# Shaping a minibinder against a HigB toxin

The starting design is a 76-residue minibinder aimed at an Acinetobacter HigB family toxin, from a type II toxin-antitoxin system. All structures and binding outcomes here are computed, not measured.

Target sequence: MRLLGRINRNHLSDVALKWISIFENEVTQTSWRRPEDIFKMYPRMEYLQKNIYRIPILDTNLHLILKICLANEIVVIKEVKSLN

Starting design: MAEIEKFKIESLDDLEVVLDAIMEEARRKKIPAAKVFRKAFKYLVKKFGDEEAKEFFENFDLDELVKRYGVERGEQ

The predicted pose of the binder on its target:
Amino acid sequence: MRLLGRINRNHLSDVALKWISIFENEVTQTSWRRPEDIFKMYPRMEYLQKNIYRIPILDTNLHLILKICLANEIVVIKEVKSLN
Amino acid sequence: MAEIEKFKIESLDDLEVVLDAIMEEARRKKIPAAKVFRKAFKYLVKKFGDEEAKEFFENFDLDELVKRYGVERGEQ
């Protein structure tokens, strides 16, 4: 997948930043063709609506908000969001 | 030149993701955001019609996208 987007890293712990870095590398090393491919690789990924997905960062209340276009093999990291 | 035609855009949902890729390319090639959006609007009018194109750009945060990717604004 082609990975795009930036997040504000100022308030993130070292553990969260490392997980995000690993996630970014894994995504760039794979090619998803169908939604099932995403959920097989990341069972905790959630589809929200349209092109928007959400995945928790470890056991924190923080989540990555993503935009994904499978047809063009694009993943955009939109933001890190707290769900509480 | 950021070329929207090279992407597979079957719905406005696809375009919402593709615009990030177009803006990143515009930054690299120093294409002004005004030129990118004008071309994207013409494409959307042709593919989806006037009303859909207008509604998309009214509801989409273009300023956020320009800021996120560091694209020159340009006003023409």
């Amino acid at each position: 997948m082609r990975l795009l987007g930036r997040i504000n890293r100022n308030h993130l712990s070292d553990v969260a930043l490392k997980w995000i870095s690993i996630f970014e590398n894994e995504v760039t090393q794979t090619s998803w063709r169908r939604p099932e491919d995403i959920f097989k690789m990341y069972p905790r990924m959630e589809y929200l609506q349209k092109n928007i997905y959400r995945i928790p960062i470890l056991d924190t209340n923080l989540h990555l908000i993503l935009k994904i276009c499978l047809a063009n093999e694009i993943v955009v990291i939109k933001e890190v969001k707290s769900l509480n | 030149m950021a070329e929207i035609e090279k992407f597979k855009i079957e719905s406005l949902d696809d375009l919402e993701v593709v615009l990030d890729a177009i803006m990143e390319e515009a930054r690299r090639k120093k294409i002004p955001a005004a030129k990118v959006f004008r071309k994207a609007f013409k494409y959307l009018v042709k593919k989806f019609g006037d009303e859909e194109a207008k509604e998309f750009f009214e509801n989409f945060d273009l300023d956020e996208l320009v800021k996120r990717y560091g694209v020159e604004r340009g006003e023409q």

The binder lays helix 1 across the target's strands, with Val17 at the center. A binder loop meets target Ala71, Asn72 and Ile74, while helix 4 reaches target Arg6 and Lys78. Each mutant is made from the running best, initially this design. Residues belong to the binder unless marked as the target's.

## Helix 1 and the target's strands

Problem: Val17 rests against target Asn51, Lys67, Ile68, Cys69 and Ile74, while Val18 grazes target Asn72 and Ile74. Does V17L with V18I enhance predicted affinity?

Solution: No, it is greatly diminished, and no reliable pose emerges. The larger side chains may crowd the interface, but neither is tested alone.

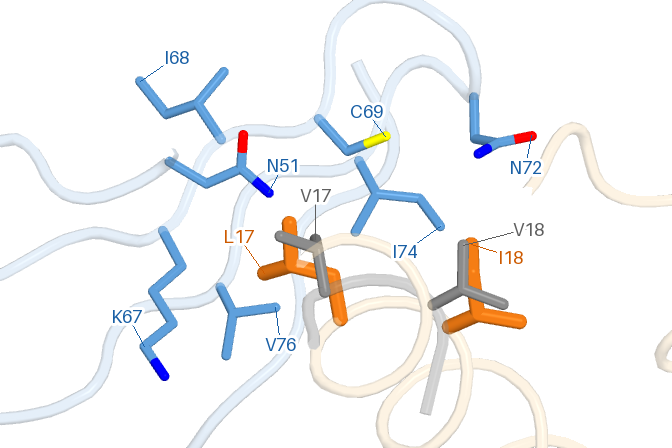
V17L and V18I near target Cys69, Asn72 and Ile74, with old side chains gray, new ones orange and target residues blue. Here and below, any dashes link polar atoms that lie close in one sampled model; only those that persist from model to model count as bonds in the text.

Problem: Glu25 has no lasting contact with the target. If E25D were made, would predicted binding suffer?

Solution: No, it would improve, and this mutant becomes the running best. Asp25 forms a salt bridge with target Arg2, probably because the shorter side chain positions its charge better.

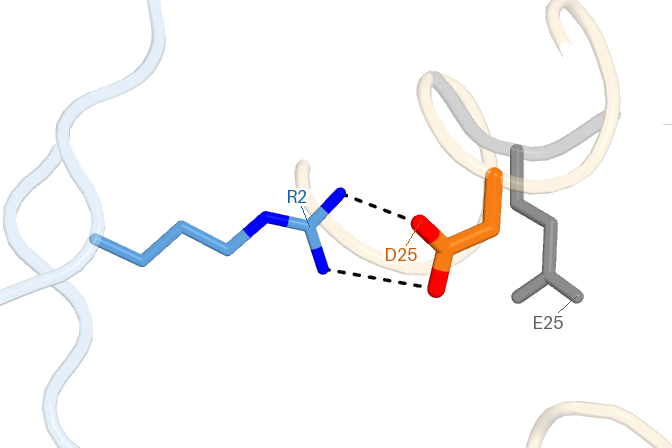
E25D beside target Arg2.

Problem: Asp20 pairs with the charge of target Lys67 and touches target Val76. Is D20H predicted to outperform the running best?

Solution: No, it underperforms badly. His20 still touches target Val76, but the Lys67 bridge passes to binder Glu16, and Val17 loses target Asn51 and Ile68. Removing the acid seems to loosen the central packing in this setting.

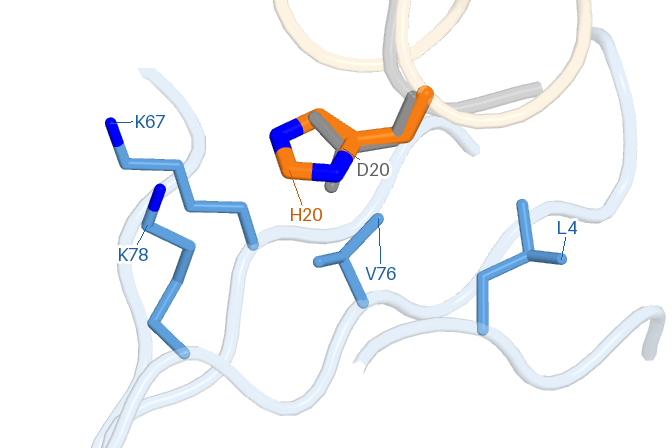
D20H near target Lys67 and Val76.

Problem: Val18 only brushes target Asn72 and Ile74. Which direction does predicted binding move with V18L?

Solution: Sharply downward. Leu18 presses on target Asn72, Asp20 switches from target Lys67 to Lys78, and Tyr69 loses its hydrogen bond to the backbone of target Gly5. The extra bulk may shift the whole binder.

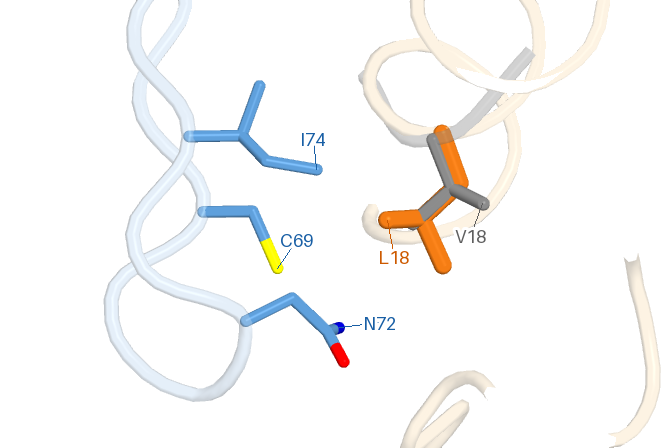
V18L near target Asn72 and Ile74.

Problem: Val17 fills the central patch around target Cys69, and Asp63 has no steady partner on the target. Does V17T with D63V enhance modelled affinity?

Solution: No, it falls steeply. Thr17 hydrogen-bonds to target Asn51 but gives up target Ile68 and Ile74, while Val63 stays uninvolved. A polar group in this largely nonpolar spot is the likelier cause.

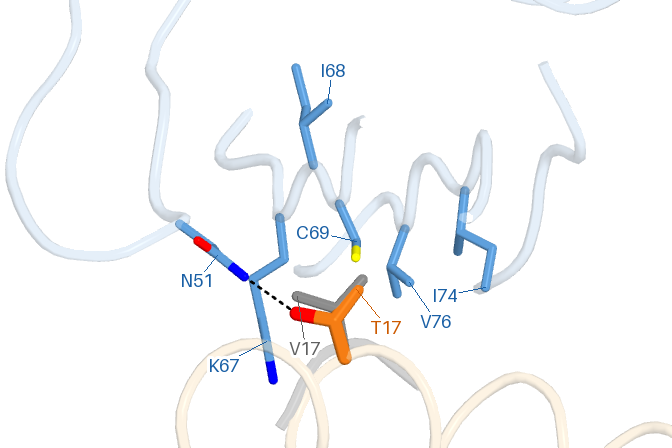
V17T among target Asn51, Ile68, Cys69 and Ile74.

Problem: Glu16 has a backbone hydrogen bond with target Lys67, Asp20 and Asp25 bridge to target Lys67 and Arg2 respectively, and Glu75 is unengaged. Would predicted binding suffer with E16D, D20H, D25E and E75D?

Solution: Yes, severely. Asp16 engages target Asn51 and Lys67, but His20 and Glu25 form no salt bridges, and Asp75 remains unengaged. The two lost bridges plausibly outweigh the gain.

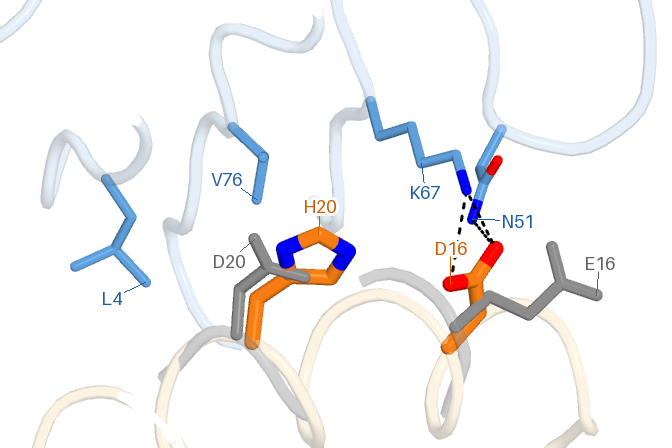
D20H and E16D near target Asn51, Lys67 and Val76.

## The rim and the central patch

Problem: Asp13 meets target Lys50 and Asn51, and Tyr69 hydrogen-bonds to target Gly5. Is D13E with Y69L expected to outperform the running best?

Solution: No, it does far worse, with no dependable pose. Leucine lacks tyrosine's hydrogen-bonding hydroxyl, though either replacement could be responsible.

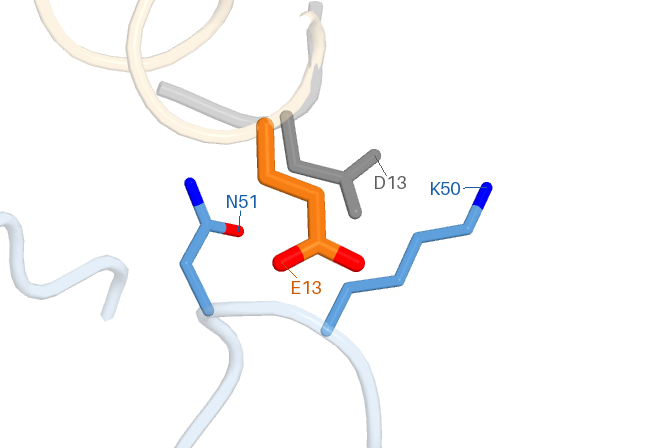
D13E beside target Lys50 and Asn51.

Problem: Lys8 has a backbone hydrogen bond with target Asn72, and Ala21 skims target Arg2, Leu4 and Ile74. Which way does computed binding move with K8F and A21S?

Solution: Downward. Phe8 keeps that bond and adds packing against target Ala71 and Asn72, while Ser21 hydrogen-bonds to target Arg2. These contacts do not explain the decline.

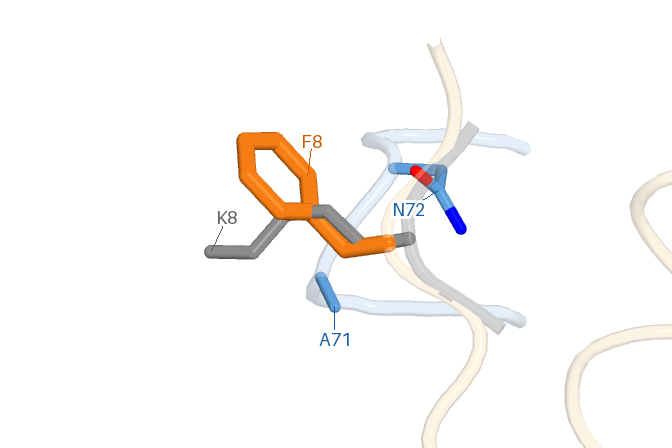
K8F beside target Ala71 and Asn72.

Problem: Val17 occupies the central patch, and Asp25 pairs with target Arg2. Does V17Y with D25E enhance predicted affinity?

Solution: No, it is much diminished, and the binder cannot be placed with confidence. Tyrosine is probably too large, and D25E undoes an earlier gain.

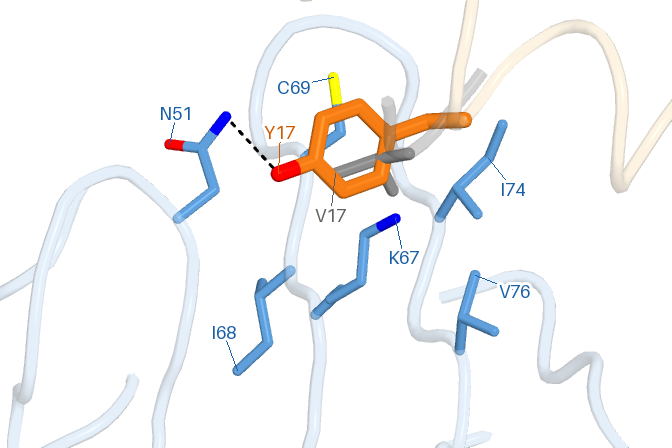
V17Y among target Lys67, Cys69 and Ile74.

Problem: Glu16 has its backbone bond with target Lys67, which Val17 also touches. If E16D and V17I were made, would modelled binding suffer?

Solution: Yes, it would. Ile17 keeps valine's partners, while Asp16 gains a salt bridge to target Lys67 and Asp20 loses its own. That exchange may be unfavorable here, but neither replacement is isolated.

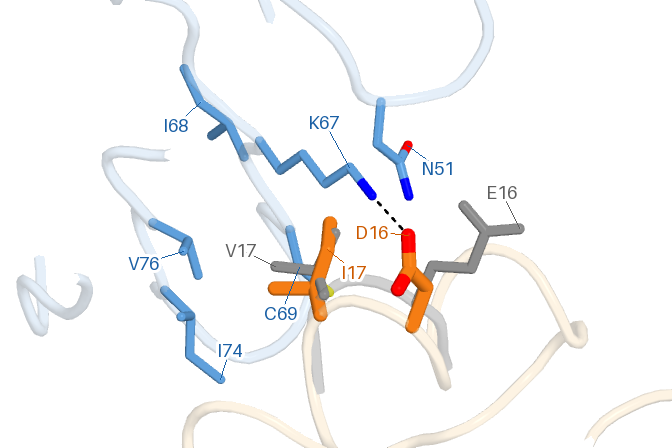
V17I and E16D near target Asn51, Lys67 and Ile74.

Problem: Lys8 and Val18 adjoin target Asn72, Asp14 touches target Cys69, and Asp25 pairs with target Arg2. Is the K8R, D14L, V18L and D25F mutant predicted to beat the running best?

Solution: No, it falls far behind and finds no convincing pose. Likely contributors are V18L, already harmful alone, and the loss of the acid at position 25.

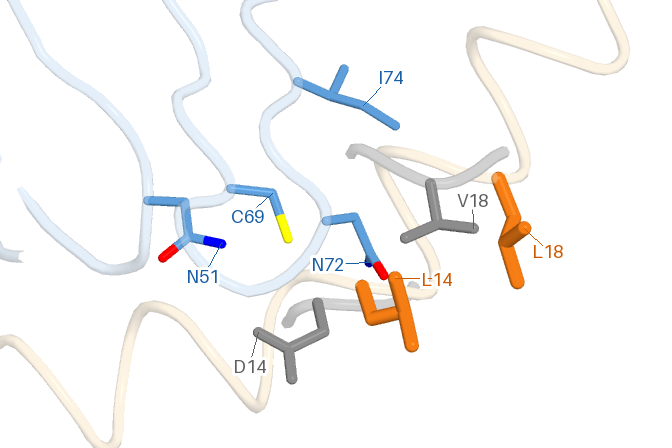
D14L and V18L near target Cys69, Asn72 and Ile74.

Problem: Phe7 lies against target Asn72 and Ile74, Val17 against the central patch, and Glu24 against target Leu4; Ala53 is unengaged. Where does predicted binding go with F7Y, V17I, E24D and A53V?

Solution: Upward, and all four replacements enter the running best. Tyr7, Ile17 and Asp24 preserve the old packing, and Val53 stays unengaged. Target Arg2 gains a salt bridge with Asp24 and hydrogen bonds with Tyr7 and the Ala21 backbone, while Glu16 takes over the bridge to target Lys67 from Asp20. Surrounding the arginine with polar partners probably helps, though no single replacement can take the credit.

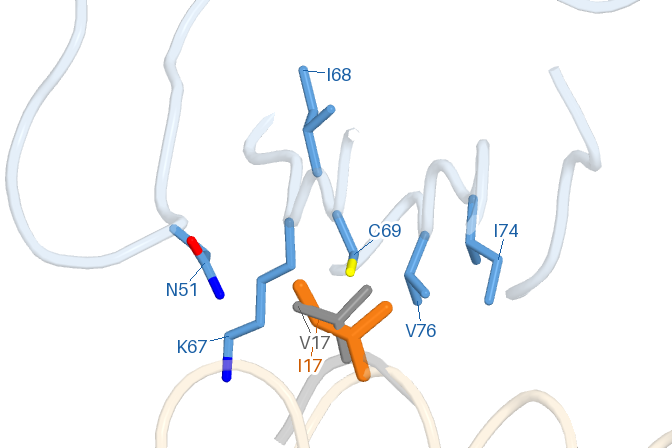
V17I among target Ile68, Cys69 and Ile74.

## The start of helix 1 and its neighbors

Problem: Asp14 now only grazes target Asn51 and Cys69. Does D14E enhance predicted affinity?

Solution: No, it is comparable, so Asp14 stays. Glu14 settles against target Cys69, but Asp13 loses its backbone bond with target Asn51, perhaps an even trade.

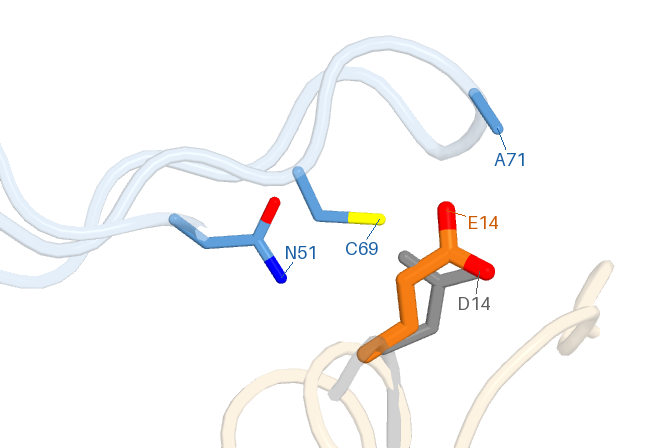
D14E near target Asn51 and Cys69.

Problem: Asp13 contacts target Lys50 and Asn51, while Arg68 sits near the like charge of target Lys78. Would computed binding suffer with D13V and R68A?

Solution: No, it would hold steady, and neither is kept. Val13 leans on the same partners without the backbone bond, and Ala68 gains a backbone bond with target Arg6. Relief from repulsion may offset a loss at position 13.

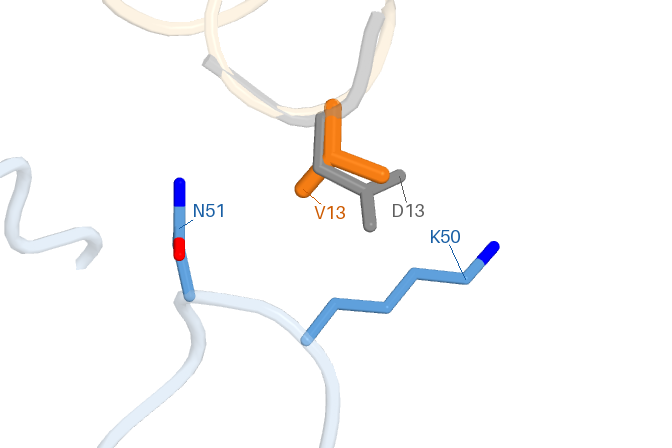
D13V beside target Lys50 and Asn51.

Problem: Asp13 touches target Lys50, Asp20 touches target Val76, and Glu16 and Asp24 bridge to target Lys67 and Arg2 respectively. Is the D13Y, E16Y, D20V and D24E mutant expected to outperform the running best?

Solution: No, it underperforms by a wide margin. Tyr13, Tyr16 and Val20 add packing, and Glu64 pairs with target Lys78, but both original bridges vanish. Packing appears a poor substitute for those charge pairs.

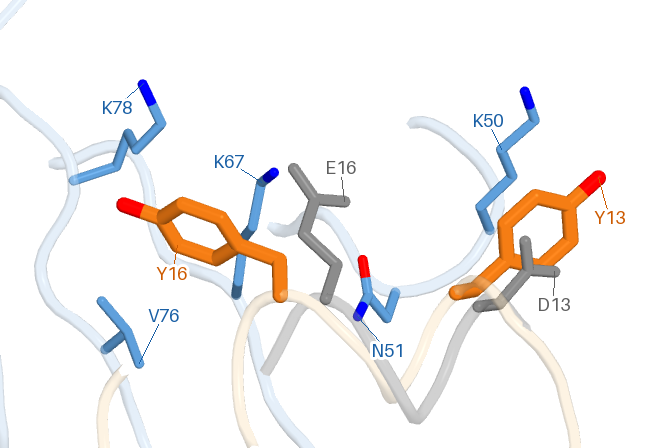
D13Y and E16Y near target Lys50, Lys67 and Lys78.

Problem: Glu16 pairs with target Lys67, and Ile17 spans the central patch. Which direction does modelled binding move with E16L and I17F?

Solution: Steeply downward. Leu16 cannot form the salt bridge, Phe17 misses target Ile74, and Asp13 lets go of target Lys50 and Asn51. Lost charge and excess bulk may both contribute.

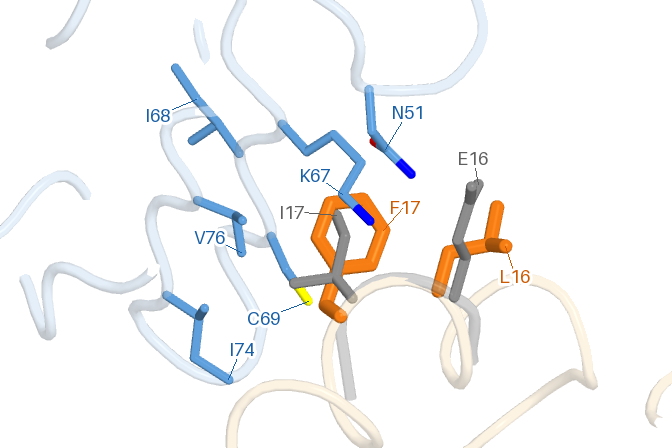
I17F and E16L near target Asn51, Lys67 and Ile74.

## The flanks of the central patch

Problem: Asp20 touches only target Val76, and Arg68 remains near target Lys78. Does D20H with R68E enhance predicted affinity?

Solution: Yes, and both join the running best. His20 keeps target Val76, which Ile17 now reaches too. Glu68 lies against target Arg6 and hydrogen-bonds to its backbone, and Glu16 adds a bridge to target Lys78. The charge reversal plausibly suits this basic surface, and histidine may be tolerated now because Asp20 has no bridge left to lose.

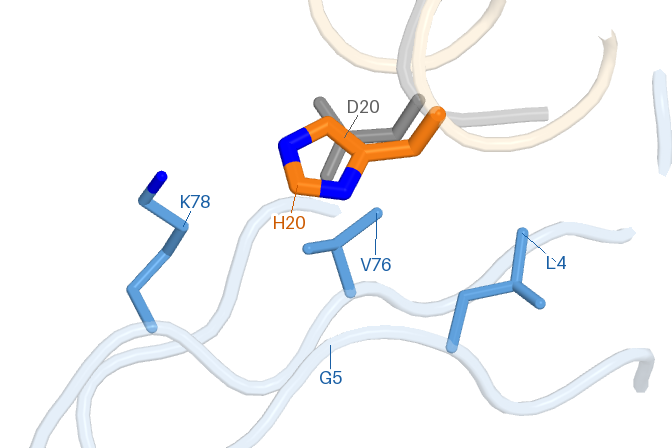
D20H near target Val76 and Lys78.

Problem: Tyr7 hydrogen-bonds to target Arg2 and covers target Asn72 and Ile74; Val18 brushes target Asn72. Would predicted binding suffer with Y7S and V18S?

Solution: Yes, greatly. Both serines merely graze target Asn72. Losing the tyrosine's ring and reach is the likelier cause, though V18S may contribute.

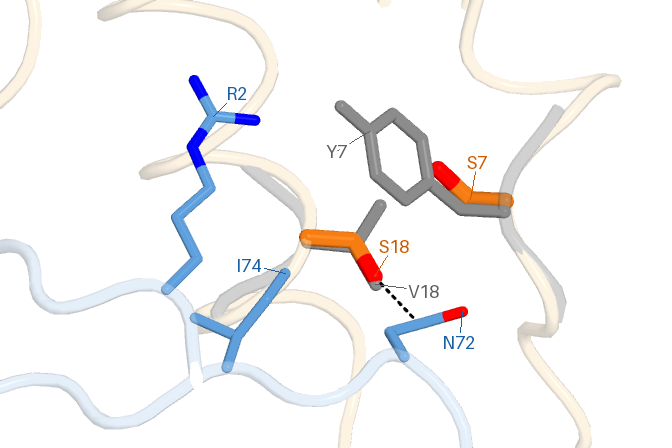
Y7S and V18S near target Arg2, Asn72 and Ile74.

## The whole interface

The overall best carries F7Y, V17I, D20H, E24D, E25D, A53V and R68E. It is predicted to bind far better than the starting design, with a confidently modelled interface.

Final design: MAEIEKYKIESLDDLEIVLHAIMDDARRKKIPAAKVFRKAFKYLVKKFGDEEVKEFFENFDLDELVKEYGVERGEQ

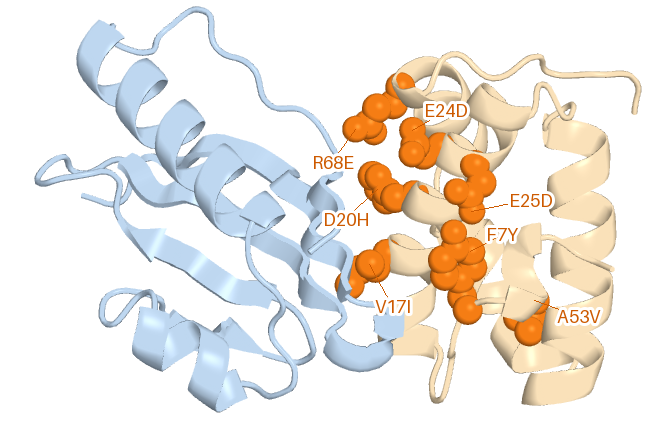
The final complex, with the target pale blue, the binder pale orange and side chains that differ from the start as orange spheres.

The predictions favor a compact nonpolar center ringed by partners for the target's basic residues. Position 17 does best with valine or isoleucine. Target Arg2 is best served by short acids at 24 and 25 and by Tyr7, whose ring also covers target Asn72 and Ile74. Glu16 pairs with target Lys67 and Lys78, while Glu68 and Tyr69 hold the target's backbone at Arg6 and Gly5. Of the replacements kept, only E25D shows its benefit in isolation.

Positions 13 and 14 allow some variation, and histidine at 20 depends on its surroundings. The predictions disfavor leucine at 18 and mutants that strip away salt bridges. They also count against leucine, threonine or an aromatic ring at 17 and serine at 7, although each of these appears only alongside other replacements.